# Design review: a nanobody against an excinuclease ABC subunit C domain protein

Target, a bacterial excinuclease ABC C subunit domain protein: MSPRRDWNVYMIRCTDGSLYTGIATDVQRRFREHRSGGVRAAKYFRGHHPEGIVFSRKVGSRRSALMVEAKIKKASKQVKEALIADPPLIDPWMPTGCKG

Starting nanobody (VHH): QVQLVESGGGLVQAGGSLRLSCAASGRTNNLLAMGWFRQAPGKEREIVGAIDLVTDRTYYADSVRGRVTISRDYAQNTVYLQMNSLKPEDTAVYYCAAVVTGVILSSGGRLRPDYWGQGTQVTVSS

A model of the two together, with the target as the first chain:
Amino acid sequence: MSPRRDWNVYMIRCTDGSLYTGIATDVQRRFREHRSGGVRAAKYFRGHHPEGIVFSRKVGSRRSALMVEAKIKKASKQVKEALIADPPLIDPWMPTGCKG
Amino acid sequence: QVQLVESGGGLVQAGGSLRLSCAASGRTNNLLAMGWFRQAPGKEREIVGAIDLVTDRTYYADSVRGRVTISRDYAQNTVYLQMNSLKPEDTAVYYCAAVVTGVILSSGGRLRPDYWGQGTQVTVSS
């Protein structure tokens, strides 16, 4: 199958309790890349061990996913934790048509 | 967008074993976890166990710990629940569940399913 073009926004919980926000078309593969610690892993994971994917949401285009990612990164940890606990709270940040 | 179909239920005598299967189809590339819940007559639906499809970590409820095992077939998008040493109190409808929005597995066994199967009956006679 061809790679999927839909982009997702995701958050990874690390063992120290911290959160990493990113985008990917294949969140499972991206997590495994981060966990491996190789050249494809984000530099953040040099100091933080990824434990699991605690939030994931399909967004659509790469541009839209980057916009949602930026909103999550600007949010406080308390707001990020609220999104994890109740994923539909992200709906106002989503592009029109993803609020389904 | 994800369909889950359970199979393998039936009638078994106490002390026996059953293996339940859950086949996932549709847009399965974003699945993060799958799990099993059960509901006995007159009781609330409860988690039996789950597997994080990204990390392969498993969780089992205390009521079944040591008697069940969750495994998966990556090629078939299928998760299995092997149940051994079955007791009459294991009688329930068993539901497969799937998660795409995030995995929060804790000692309390909280899983936030996004999709559910139709269920398969397991009956354990004494």

The site spans the target's strand residues I53 to K58, a helical face bearing Q28, F31 and R32, and a helical patch around P87. The binder's CDR3 runs along the strand, with backbone hydrogen bonds from T101 to target S56 and from V103 to target I53. Binder L32, V54 and T55 supply packing, while binder R27 and R57 form salt bridges with target D6 and E51, respectively.

All structures and outcomes here come from computed models of the complex, not from measurement. Numbering is sequential along each chain, with no antibody scheme, and every swap is in the binder.

## 1. N30→L and T55→D

With N30→L and T55→D, the binder is likely far poorer than the current lead, here the starting design. It has no reliable pose. In the lead, N30 in CDR1 only brushes target N8, T25 and Q28, while T55 in CDR2 rests on target F31. A carboxylate against that ring is a plausible cost, though the swaps are not separated. Neither is kept.

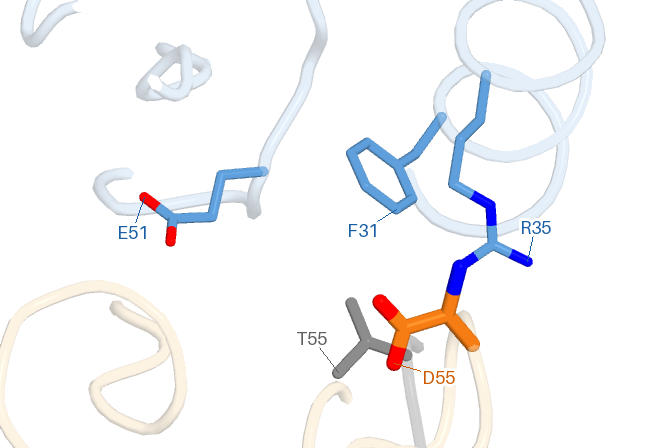
T55→D near target F31, R35 and E51, with the old side chain gray, the new one orange and target residues blue. These views use one predicted model apiece and draw its polar contacts as dashes; the text counts only contacts that most of the models share.

## 2. L32→I and G102→W

The variant with L32→I and G102→W is predicted to lower affinity sharply, and no dependable pose emerges. Binder L32 in CDR1 ordinarily packs against target I53, and G102 lies lightly along target I53 to S56, between the CDR3 backbone bonds. Tryptophan may not fit there, and isoleucine's earlier branching may disturb the packing. Both are dropped.

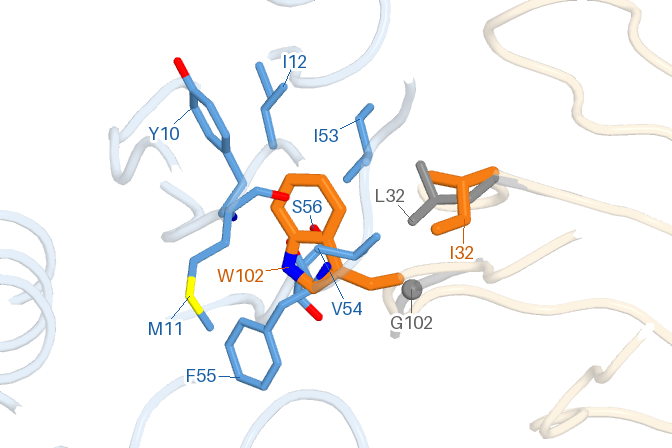
G102→W and L32→I, laid onto the earlier design's pose, near target I53 to S56.

## 3. R27→E

Carrying R27→E, the binder is expected to bind about as well as the current lead. In CDR1, arginine pairs with target D6 but sits near the positive target K58. Glutamate reverses this, packing and pairing with K58 while sitting near D6. Binder N30 also gains a hydrogen bond to target N8. The charge effects seem to cancel, and the lead is unchanged.

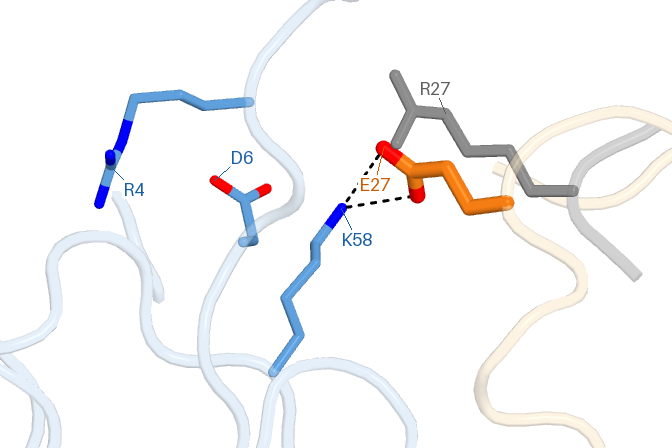
R27→E among target R4, D6 and K58.

## 4. T55→R

With T55→R in place, the modelled binder falls far short of the current lead. Threonine's contact with target F31 gives way to a complex that cannot be placed with confidence. Both charges have now fared badly here, arginine on its own, which suggests that this spot suits a small, neutral side chain. T55 stays.

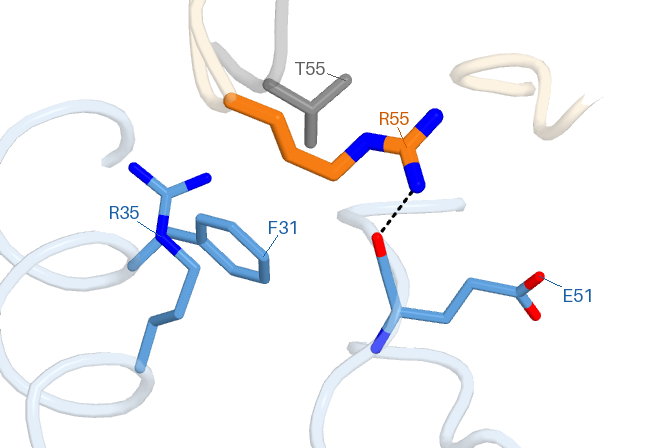
T55→R beside target F31, R35 and E51.

## 5. N30→D and R57→I

N30→D with R57→I likely makes a poorer binder than the current lead. Binder D30 only grazes target Q28. In CDR2, isoleucine gives up arginine's salt bridge to target E51 and finds no lasting contact. The lost charge pair may matter, but so may the new acid. Neither is kept.

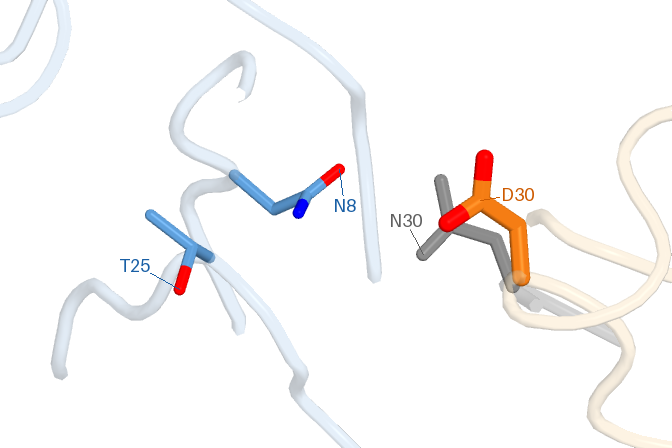
N30→D near target N8 and T25.

## 6. R27→E and R57→K

The pair R27→E and R57→K is predicted to enhance affinity. Binder E27 again trades target D6 for a salt bridge to K58, and binder N30 again bonds to target N8. Since R27→E alone is neutral, R57→K appears to tip the balance, at least alongside E27. The contacts do not show why: lysine keeps the positive charge but only skims target E51. This variant becomes the current lead.

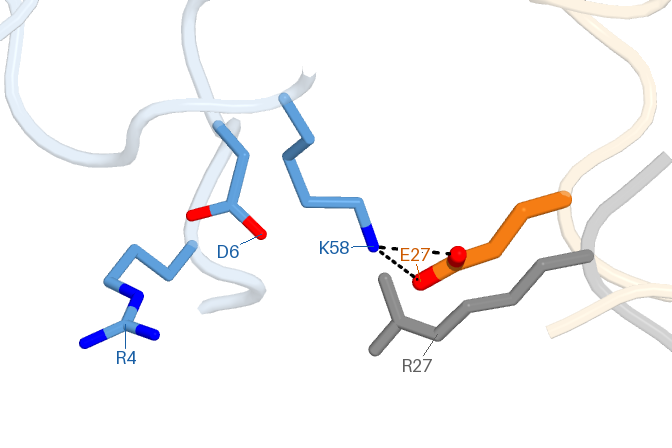
R27→E with target R4, D6 and K58.

## 7. T101→S

Carrying T101→S, the binder is predicted to bind better than the current lead. Serine keeps both the backbone hydrogen bond to target S56 and the packing against target P87, so the contacts leave the gain unexplained. Shedding a methyl group may let CDR3 settle more easily along the strand. S101 joins the lead.

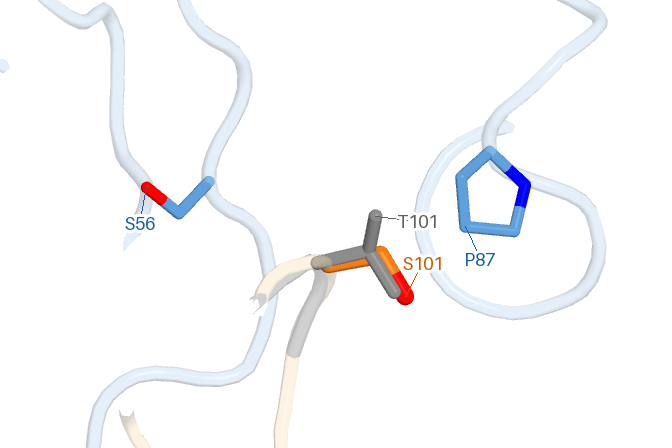
T101→S beside target S56 and P87.

## 8. L31→R and R112→W

With L31→R and R112→W, the binder is expected to underperform the current lead by a wide margin, and its pose is unresolved. In the lead, L31 in CDR1 makes a backbone hydrogen bond to target Q28. R112 in CDR3 bonds to the backbone of target I84 and lies against P87. A rigid indole may be unable to do both, though the new charge at 31 could also contribute. Both are dropped.

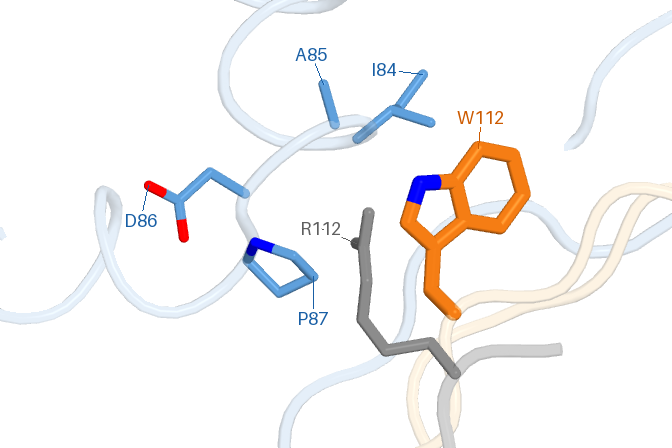
R112→W near target I84, A85, D86 and P87.

## 9. L31→F and L32→I

L31→F with L32→I likely gives a much poorer binder than the current lead. Locally, binder F31 still bonds through backbone to target Q28, and I32 still packs on target I53. Elsewhere, binder N29 gains contacts with target D26 and V27, binder E27 nears the like-charged target D6, and CDR3 loses its backbone bonds to target S56 and I53. The reshaped CDR1 seems to pull CDR3 off the strand. The lead stands.

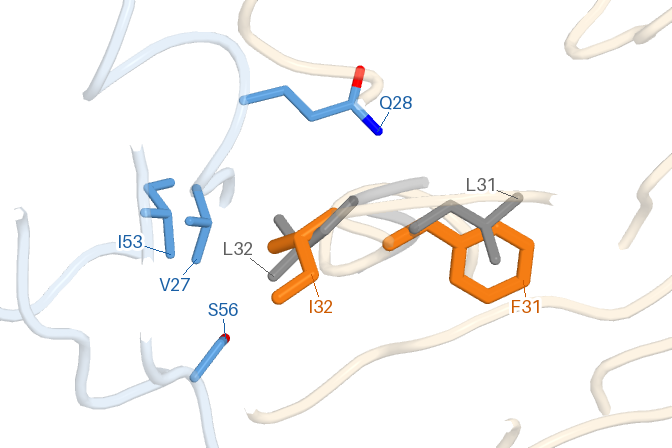
L32→I and L31→F with target V27, Q28, I53 and S56.

## 10. N29→S and L32→I

The variant with N29→S and L32→I is predicted to lose much affinity, and it yields no trustworthy pose. Binder N29 in CDR1 only brushes target R5, T25 and D26, whereas L32 packs against target I53. I32 has now accompanied large losses with three different partners, making it the likelier cause, although it is never tested alone. Neither swap is kept.

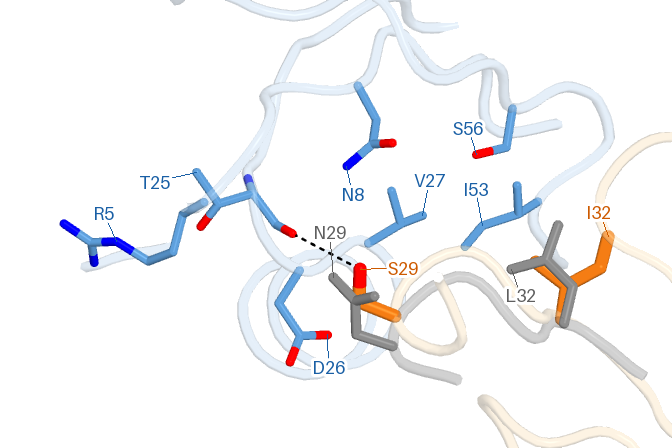
N29→S and L32→I near target R5, T25, D26 and I53.

## 11. S101→Y and R112→Y

Carrying S101→Y and R112→Y, the binder is expected to bind far worse than the current lead. The model finds no convincing placement. Both original residues pack on target P87, with binder S101 also bonding to target S56 and R112 to the backbone of target I84. Two rings may overcrowd this corner, consistent with the gain from a smaller residue at 101. Both are dropped.

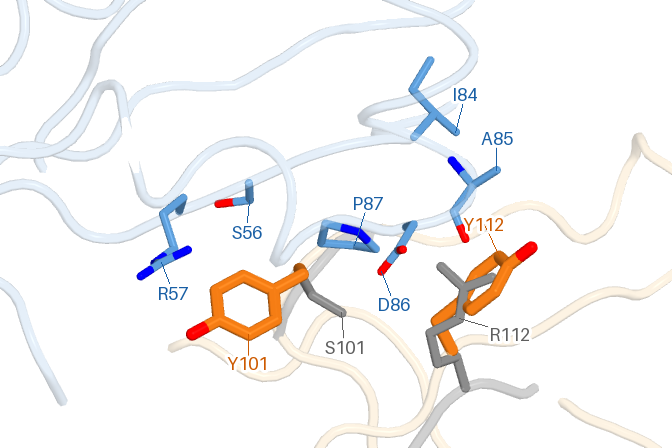
S101→Y and R112→Y around target S56, I84 and P87.

## 12. N29→Y and L53→V

With N29→Y and L53→V in place, the modelled binder roughly matches the current lead. Tyrosine reaches more of the target than asparagine, including R4, D6, N8 and K58, but every touch is light. In CDR2, valine grazes target Q28 and R32 as leucine does. Both positions look peripheral, and the lead is unchanged.

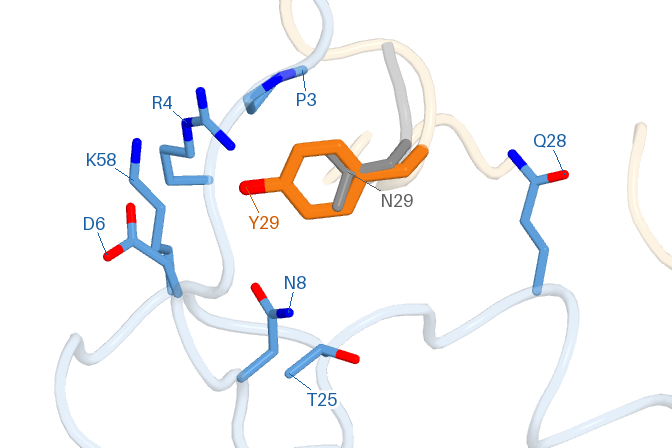
N29→Y among target R4, D6, N8, T25, Q28 and K58.

## 13. N30→I and G102→P

N30→I with G102→P likely makes a far poorer binder than the current lead, with no credible pose. Binder N30 only skims target N8, T25 and K58, while G102 follows the target strand. Proline restricts the backbone and removes its amide hydrogen, which could break the strand pairing, though I30 may share the cost. Neither is kept.

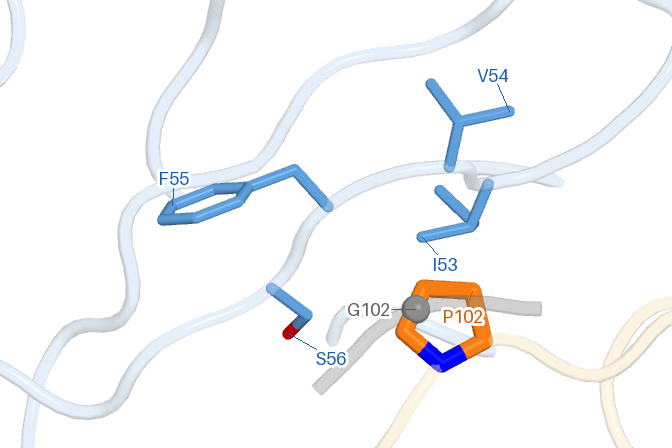
G102→P along target I53, V54, F55 and S56.

## 14. N29→S and L31→F

The pair N29→S and L31→F is predicted to lower affinity. Binder S29 replaces asparagine's light contacts with a backbone hydrogen bond to target Q28, and F31 retains its own, so the contacts do not account for the loss. It is milder than when either swap accompanies L32→I, adding to the suspicion of I32. The lead stands.

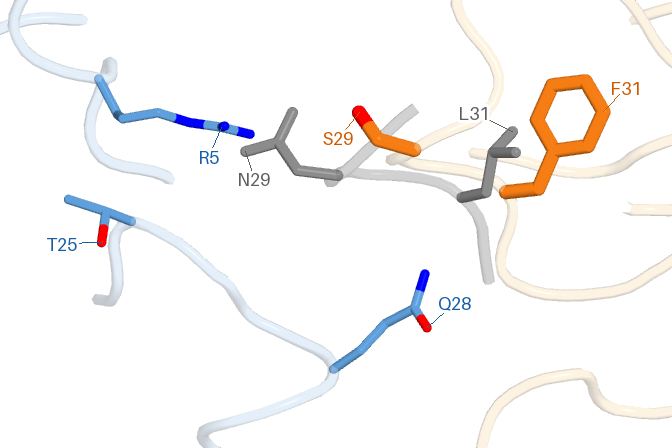
N29→S and L31→F near target R5, T25 and Q28.

## 15. N30→L and L53→I

Carrying N30→L and L53→I, the binder is predicted to bind better than the current lead. Binder L30 lightly touches target N8 and Q28, no longer T25 or K58, and binder I53 grazes target Q28 and R32 as before. These contacts neither explain the gain nor single out a swap. Leucine's acceptance here does point to T55→D as the trouble in variant 1. Both swaps join the lead.

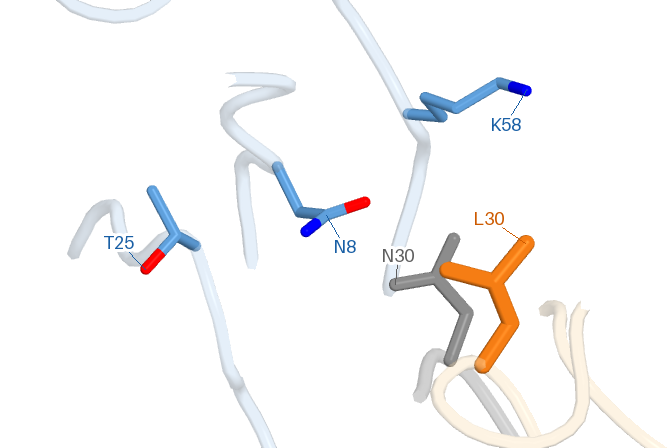
N30→L near target N8, T25 and K58.

## 16. E27→H and V100→I

With E27→H and V100→I, the binder is expected to fall well behind the current lead. Histidine escapes the repulsion from target D6 but loses the salt bridge to K58 and holds no stable contact. In CDR3, isoleucine brushes target S56 just as valine does. The lost bridge is the visible cost, though extra bulk beside binder S101 may also matter. Both are dropped.

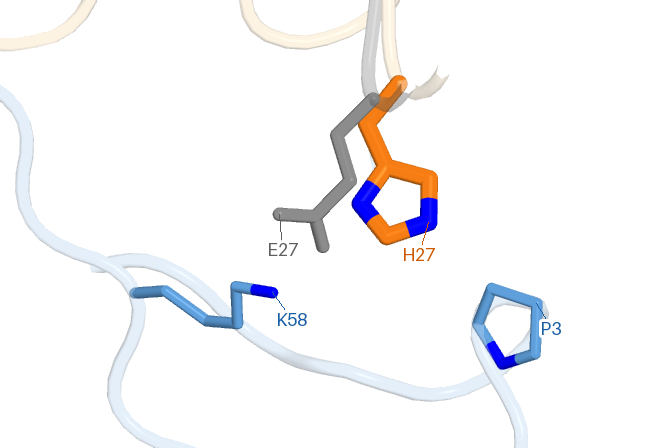
E27→H near target P3 and K58.

## What this target wants

The best design is variant 15, carrying R27→E, N30→L, L53→I, R57→K and T101→S. It is predicted to bind far better than the start, with a confidently modelled interface.

Its sequence: QVQLVESGGGLVQAGGSLRLSCAASGETNLLLAMGWFRQAPGKEREIVGAIDIVTDKTYYADSVRGRVTISRDYAQNTVYLQMNSLKPEDTAVYYCAAVVSGVILSSGGRLRPDYWGQGTQVTVSS

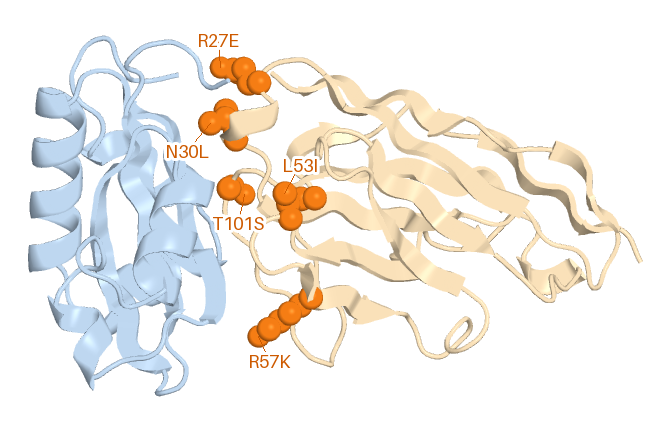
The whole final complex, with the target pale blue, the binder pale orange and side chains that differ from the start as orange spheres.

The predictions favor a CDR3 that pairs with the target strand, through binder S101 to target S56 and V103 to target I53. Position 101 does best small, and glycine is the safest choice at 102. Nearby, binder I104 packs on target I84, and R112 on target P87.

They also favor neutral packing on the hydrophobic patch: binder L32 on target I53, T55 on target F31, and V54 on target Q28, F31 and I53. Binder N29 and L31 hold target Q28 through backbone hydrogen bonds. At the rim, the preferred set is binder E27, paired with target K58, together with K57, L30 and I53. Like charges remain between binder E27 and target D6, and between framework R72 and target R32.

The predictions argue most directly against a charge at binder position 55. On evidence from paired swaps, they also discourage isoleucine at 32, tryptophan or proline at 102, aromatic rings at 101 and 112, and replacing L31 with arginine or phenylalanine.